# Designing a minibinder against a hemerythrin-like protein

The binder covers a largely helical surface on a hemerythrin-like domain-containing protein from Chitinophagaceae. Aromatic and aliphatic side chains lie along one target helix, with charged residues and loops around them. The structures here are computed, and every effect described reflects how a model rates the predicted interface, not a measurement.

Target sequence: MKPQTPIKRHPAIVSFSKDHHFGLLLVWKIRQGLQNAIQADRISHYVLYFFKEDLEKHFKDEEQLLFSKLPAGDPLRKQAEADHQTIYKLIAAIEKAKTDTRLLSQLADALEQHIRFEERELFNHLQNNFSSEDLEITAGRYPTRSETLEEKWKDTFWVIKK

Starting binder, 80 residues: GLVEALRRLAAEIERVIPSVPPSRDPEVQRKLEQLQTDAGLLRVLAELAKVEPSEAYDHSVERIRGRLRRYKRWFRRFFQ

Modelled complex:
């Protein structure tokens, strides 16, 4: 039997899984920009904006609310933390070198691989380890921040203009 | 299935875009650009879902379908 149905998410982590839409959207936008030879600093400015306004909080919430539920020695926790550190370092490098297309490609790859790892492996692992008290993990997570963020950005380099 | 749902919504958006009358209005242009973005993402997600389905993609479908419904209604009023 081949899996054709979506992986079901525990209520405690549904909001984190929903955020991954915007992370994958960032990956797609970076790749559209690179494929269409958009000036790299335009892509980098958006990446830095999105990180500051959305992705950084998503990562910090995962570290504080999800990863902390696993023992420090847990191999999947260690991998998730290492992925976040890799992405933080790439963001810092992009800030210093906004015209470097290789850094942008590396970020897109690292972010996509990290999101897939979380959805396929880490979140399933977390769900197997949740108690009934862990249902409050997502308490206080809200707002529709990424939709507003998208509407404020004017340089839509990822769409075809003709 | 999920792959079909992603592709069907992308195709629907791709049909809506050319049906919108030409306009230089900034809000019309912004909404059309958002719809192009939505369709592009849905097709990428469909390819990912063939390999690894995720509940996150169902949420993407819900979010984008809602936006399409609102934009279609807005376009009808604007071009009335």
């Amino acid at each position: 039997m081949k899996p054709q149905t979506p992986i079901k998410r525990h209520p405690a982590i549904v909001s984190f899984s929903k955020d991954h839409h915007f992370g994958l959207l960032l990956v797609w936008k970076i790749r559209q920009g690179l494929q269409n030879a958009i000036q790299a600093d335009r892509i980098s400015h958006y990446v830095l904006y999105f990180f500051k306004e959305d992705l950084e909080k998503h990562f910090k919430d995962e570290e504080q609310l999800l990863f902390s539920k696993l023992p420090a020695g847990d191999p999947l926790r260690k991998q998730a933390e290492a992925d976040h550190q890799t992405i933080y370092k790439l963001i810092a490098a992009i800030e210093k070198a906004k015209t470097d297309t290789r850094l942008l490609s590396q970020l897109a790859d690292a972010l996509e691989q990290h999101i897939r790892f979380e959805e396929r492996e880490l979140f399933n692992h977390l769900q197997n380890n949740f108690s009934s008290e862990d249902l409050e993990i997502t308490a206080g997570r809200y707002p529709t921040r990424s939709e507003t963020l998208e509407e404020k950005w004017k340089d839509t380099f990822w769409v075809i203009k003709k | 299935g999920l792959v079909e749902a992603l592709r069907r919504l992308a195709a629907e958006i791709e049909r809506v875009i050319p049906s919108v009358p030409p306009s230089r209005d900034p809000e019309v242009q912004r909404k059309l650009e958002q719809l192009q973005t939505d369709a592009g993402l849905l097709r990428v997600l469909a390819e990912l879902a063939k390999v690894e389905p995720s509940e996150a993609y169902d949420h993407s479908v819900e979010r984008i379908r809602g936006r399409l419904r609102r934009y279609k209604r807005w376009f009808r009023r604007f071009f009335q």

The binder meets the target through its second and third helices and the loop between them. Each trial is compared with the parent sequence, the best design up to that point. Edited positions always belong to the binder.

1. What follows from G40T, in helix 2? Prediction: The design is expected to bind far more weakly. G40 only brushes target W28, and with threonine the model cannot place the binder reliably. Glycine has no side chain, so a branched residue may simply have no room this close to the tryptophan. G40 stays.

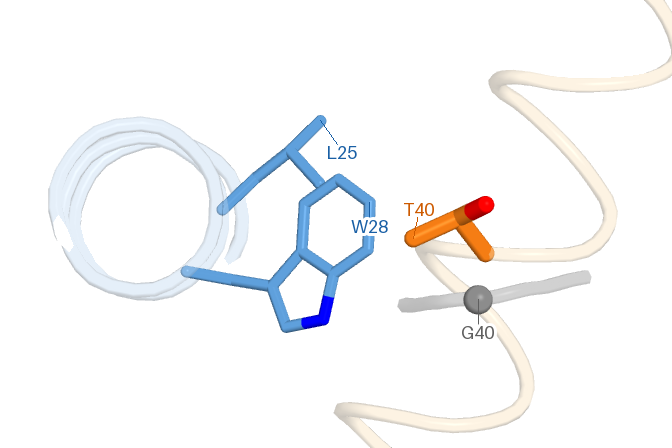
G40T near target L25 and W28, with the old side chain in gray, the new one in orange and target residues in blue. In every panel, a dashed line is a polar contact in that particular model; only those that persist from model to model count as bonds in the text.

2. How does E55L, in helix 3, affect the design? Prediction: The modelled interaction gets much weaker. E55 lies against target K8 and R9, and its backbone hydrogen bonds to the backbone of target I7. L55 keeps no consistent contact. Leucine could in principle make the same backbone bond, so the edit probably disturbs how this end of the helix sits in this parent sequence. It is dropped.

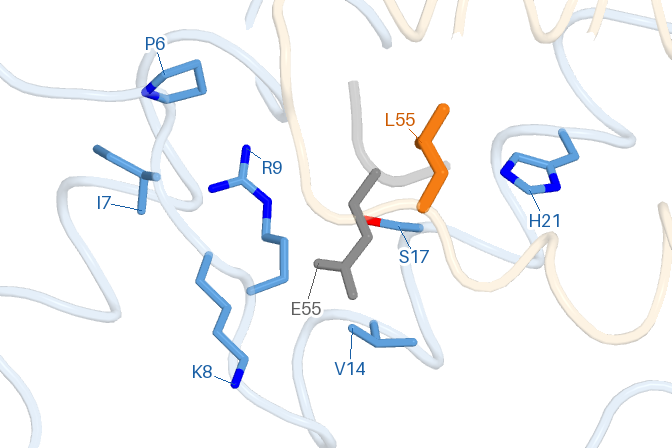
E55L with target P6, I7, K8, R9, V14, S17 and H21.

3. What does E52Y do in the connecting loop? Prediction: It underperforms in silico by a wide margin. E52 rests against target R116 and R120 and forms a salt bridge with R116. The tyrosine instead meets target I7, R9 and E119, hydrogen bonding to R9, while binder V51 picks up target R120 and binder V44 picks up target L24. These new contacts apparently cannot replace an acid beside the arginines. E52 is retained.

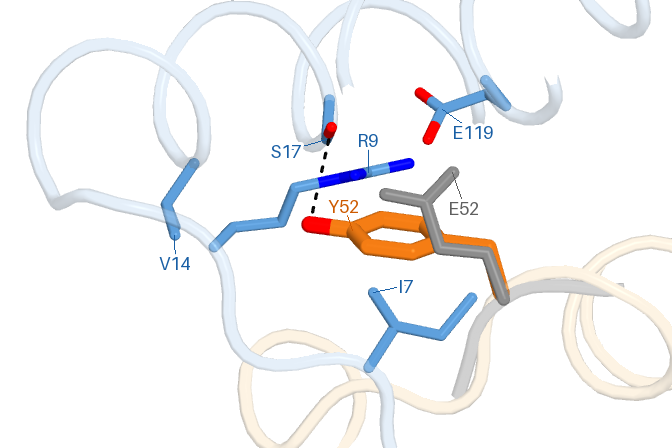
E52Y with target I7, R9, V14, S17 and E119, the old binder laid onto the new pose.

4. How does L2D+P53L+E55Q fare, spanning helix 1, the loop and helix 3? Prediction: This variant is predicted to bind worse. Position 2 is off the interface either way, and position 53 only skims the target as proline or leucine. Q55 loses the backbone bond to target I7 and just grazes R9 and V14. Binder H59 leaves target K18 as binder A56 reaches it. The looser hold at 55 is a plausible cause, but the edits cannot be separated, and none is kept.

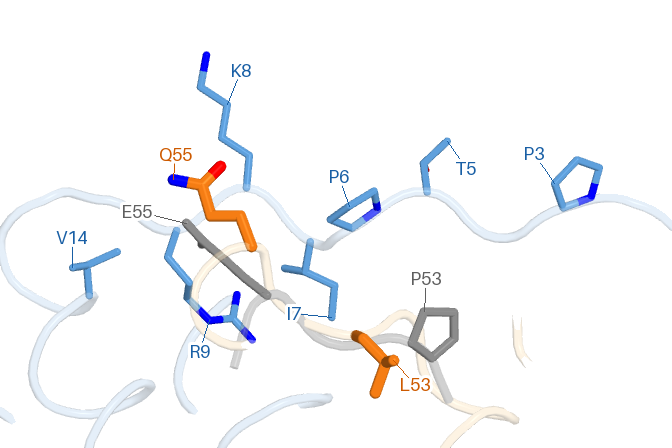
E55Q and P53L with target P3, T5, P6, I7, K8, R9 and V14.

5. What is the effect of L41V, in helix 2? Prediction: It is expected to reduce affinity sharply. L41 sits against target L25, whereas the valine variant has no dependable modelled placement. Valine is also hydrophobic, but it is shorter and less suited to a helix, and it may fail to reach the target's nonpolar surface. The parent sequence is unchanged.

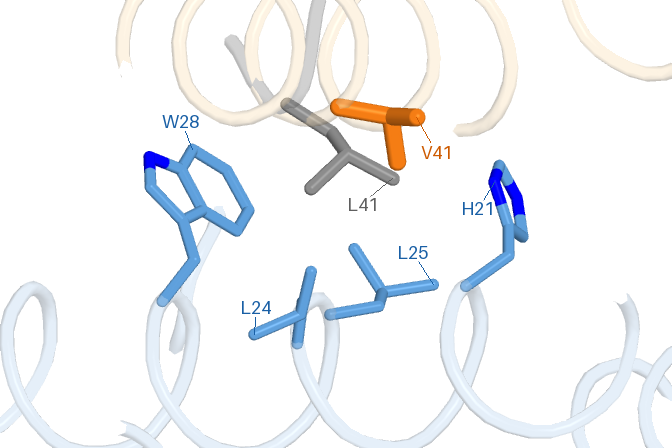
L41V with target H21, L24, L25 and W28.

6. What happens with L48K, further along helix 2? Prediction: The design is predicted to bind more tightly. L48 makes only glancing contact with target E112 and R116, while K48 forms a salt bridge with E112. The lysine also comes near the positively charged target R31, but the favorable pairing seems to outweigh that repulsion. Elsewhere, binder L41 gains target W28 and binder Q36 loses target V159. L48K enters the parent sequence.

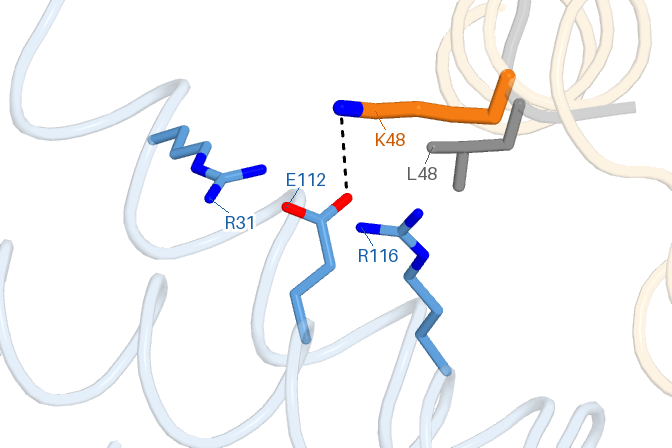
L48K with target R31, E112 and R116.

7. What comes of E52D+P53Y+S54R, all in the loop? Prediction: The modelled interaction becomes far weaker. In the parent sequence, E52 forms salt bridges with target R116 and R120, the P53 backbone hydrogen bonds to R120, and S54 hydrogen bonds to target E119. All of these vanish as the binder shifts: D52 meets target I7, Y53 meets R9, and R54 scarcely reaches P6. Binder R30 also loses its salt bridge with target E151. The loop may help set the whole binder's position, though no single edit can be blamed. The set is discarded.

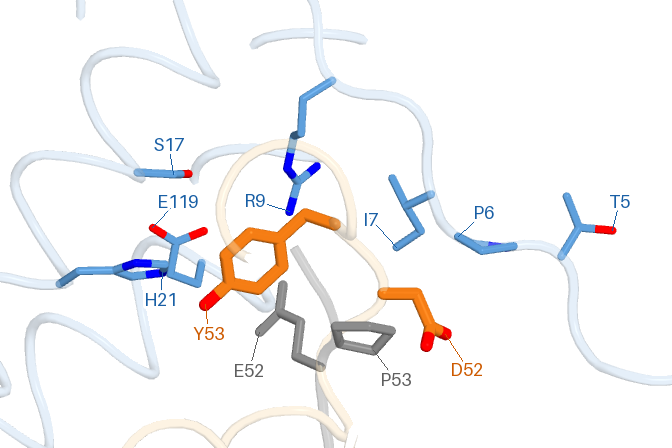
E52D and P53Y with target T5, P6, I7, R9, S17, H21 and E119, the old binder laid onto the new pose.

8. How does L41F+E55L+R70E, across helices 2 and 3, compare? Prediction: It outperforms the parent sequence in silico. L41 touches target L25 and W28, and the broader F41 ring extends that coverage to H21 and L24. L55 rests against target R9, E70 gives up R70's faint contact with target E147, and binder H59 gains a hydrogen bond to target S17. E55 has only marginal contacts in this parent sequence, which may be why replacing it is tolerated here, unlike in trial 2. The ring is an appealing explanation for the gain, but this trial alone cannot assign credit. All three edits carry forward.

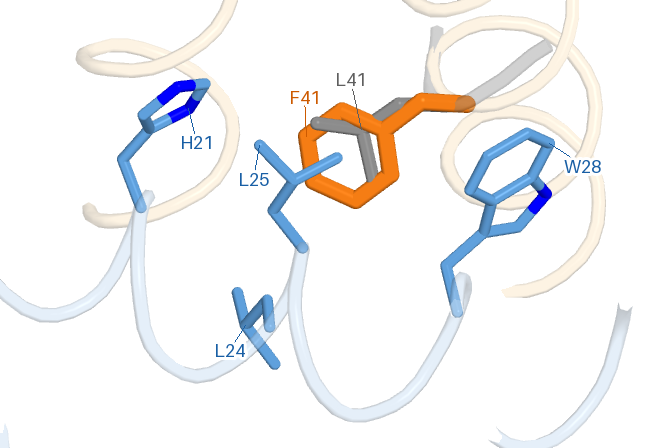
L41F with target H21, L24, L25 and W28.

9. What does F41N do at the same helix 2 site? Prediction: Much weaker binding is expected. The contacts of F41 with target H21, L24, L25 and W28 give way to a complex the model cannot settle on. A small, polar amide is probably a poor match for this mostly nonpolar patch. F41 remains.

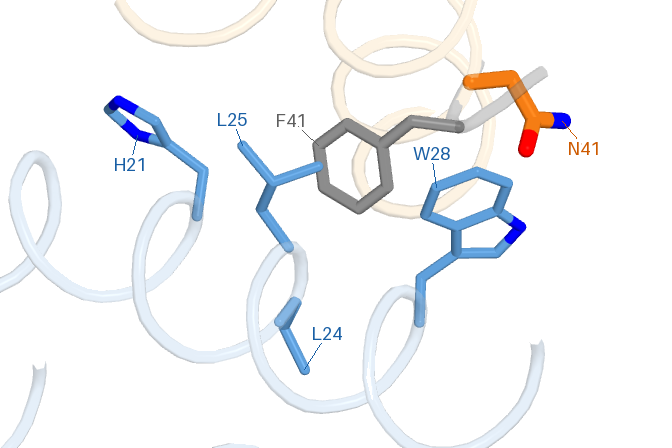
F41N with target H21, L24, L25 and W28.

10. What about F41L, which restores the starting residue? Prediction: The variant is predicted to bind far worse. Leucine touches target H21 and L25 but misses L24 and W28. The binder shifts, with its R30 losing target E151 and its T37 losing target W28. Because only position 41 changes, this supports a real role for phenylalanine in the current parent sequence. Together with the valine and asparagine results, it suggests that the patch favors a large hydrophobic side chain. F41 is kept.

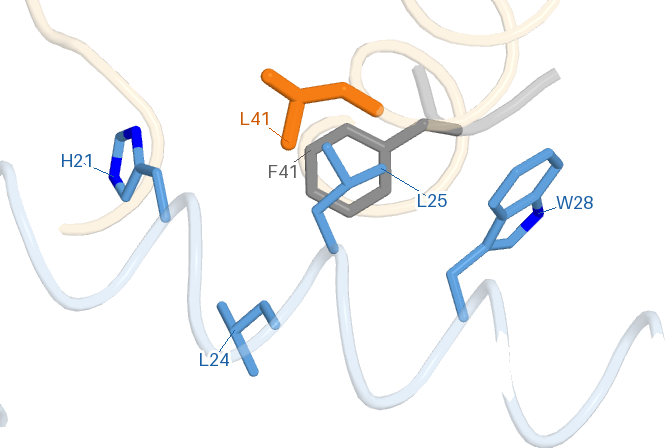
F41L with target H21, L24, L25 and W28.

11. How does the design respond to V44A, in helix 2? Prediction: The edit is expected to enhance affinity. Alanine touches target W28 just as valine does, while binder L55 gains target I7 and binder T37 loses W28. These contacts do not clearly explain the gain. A smaller, helix-friendly residue may let the helix settle more comfortably over the tryptophan. V44A joins the parent sequence.

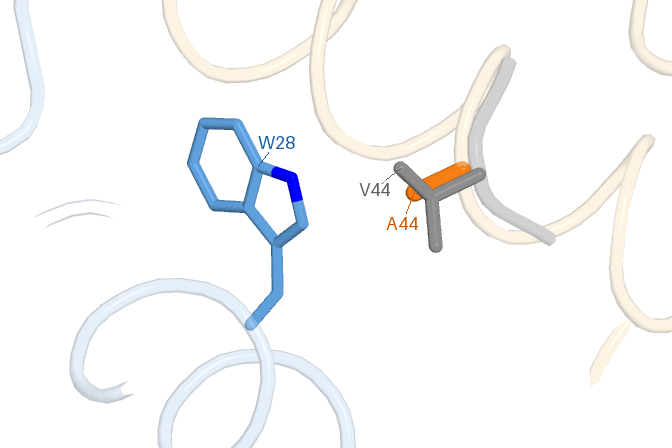
V44A beside target W28.

12. What results from R30W+Y57W+R63H, in helices 2 and 3? Prediction: The modelled interaction gets weaker. W30 lies against target E150 and E151 but lacks arginine's salt bridge to E151. W57 meets target L24 as tyrosine does. H63 keeps target H21 and F22 but loses the salt bridge to E147. Binder R67 gains a bridge to target E150, yet binder A44 leaves target W28 and binder L55 leaves target I7 and R9. Lost charge pairs and looser packing could both contribute, and the individual effects are unresolved. None of the edits is adopted.

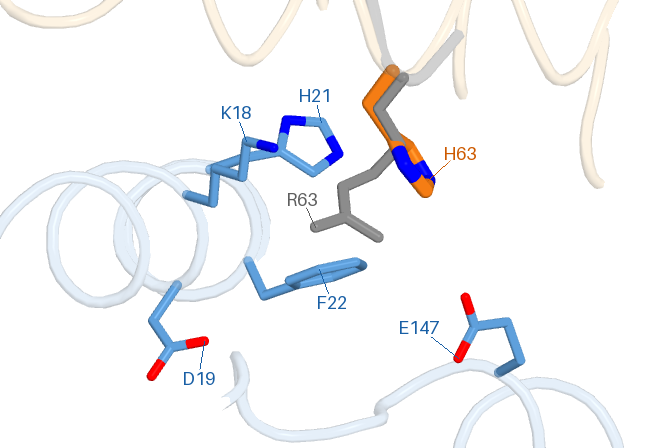
R63H with target K18, D19, H21, F22 and E147.

13. What does E52D do on its own in the loop? Prediction: Modelled binding is about the same. The shorter aspartate preserves the salt bridges to target R116 and R120, although it no longer nestles against R120 and binder L55 loses target I7. Charge seems to matter more than length here. This hints that the loss in trial 7 involves the other loop edits, though the parent sequence differs. E52 stays.

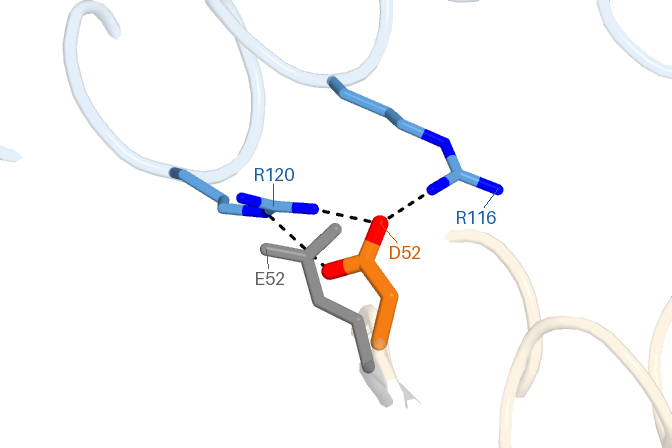
E52D with target R116 and R120.

14. What is the effect of R30Q, in helix 2? Prediction: The design is predicted to bind much more weakly. R30 lies along target E151 and forms a salt bridge with it. Glutamine offers only a hydrogen bond to that residue's backbone, so both the charge pairing and the side-chain packing are lost. Either could matter. The edit is dropped.

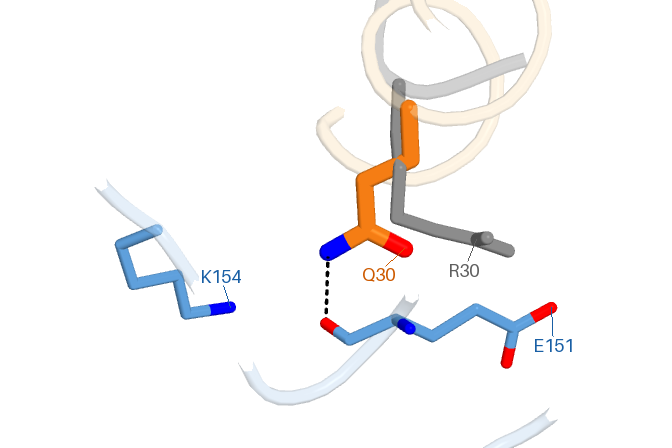
R30Q with target E151 and K154.

15. And how does R30Y fare at that position? Prediction: Expected affinity is essentially unchanged. Tyrosine also gives up the salt bridge, but it lies against target E150 and E151 and hydrogen bonds to E147. Binder E27 comes near the like-charged E151. Positive charge therefore appears dispensable if a large side chain supplies both packing and a polar bond to these glutamates. Glutamine lacks that packing, and the tryptophan of trial 12 shows no such bond, although its effect is not isolated. R30 is retained.

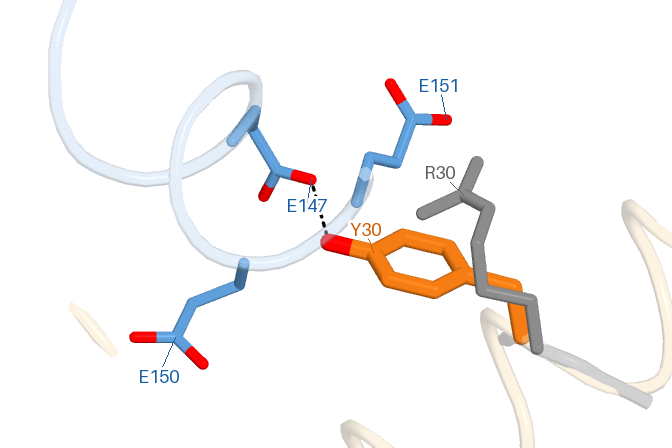
R30Y with target E147, E150 and E151.

The best design overall comes from trial 11 and carries L41F+V44A+L48K+E55L+R70E. It is predicted to bind far better than the starting binder, and the model is confident in its interface.

Final binder: GLVEALRRLAAEIERVIPSVPPSRDPEVQRKLEQLQTDAGFLRALAEKAKVEPSLAYDHSVERIRGRLREYKRWFRRFFQ

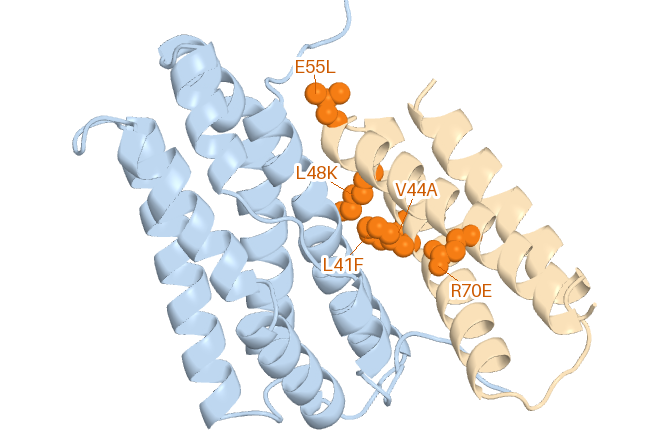
The whole final complex, with the target in pale blue, the binder in pale orange and side chains that differ from the start as orange spheres.

At the center of this target's site, the predictions favor a large hydrophobic side chain at binder position 41, with phenylalanine spanning target H21, L24, L25 and W28. Beside W28 they favor small residues, glycine at 40 and alanine at 44. Binder Y57, S60, R63 and I64 cover the same target helix, and binder E33, Q36 and T37 hold the target loop from T156 to K161, though none of these is tested alone.

Around that center, the predictions favor lysine at 48 for target E112, either acid at 52 for target R116 and R120, and arginine or tyrosine at 30 for the glutamates around target E151. Binder R63 and R67 pair with target E147 in the final model. Leucine at 55 fits against target I7 and R9 in that design, but its value depends on the rest of the sequence. The predictions argue against smaller or polar residues at 41, threonine at 40, glutamine at 30, and loop changes that pull position 52 away from the target's arginines.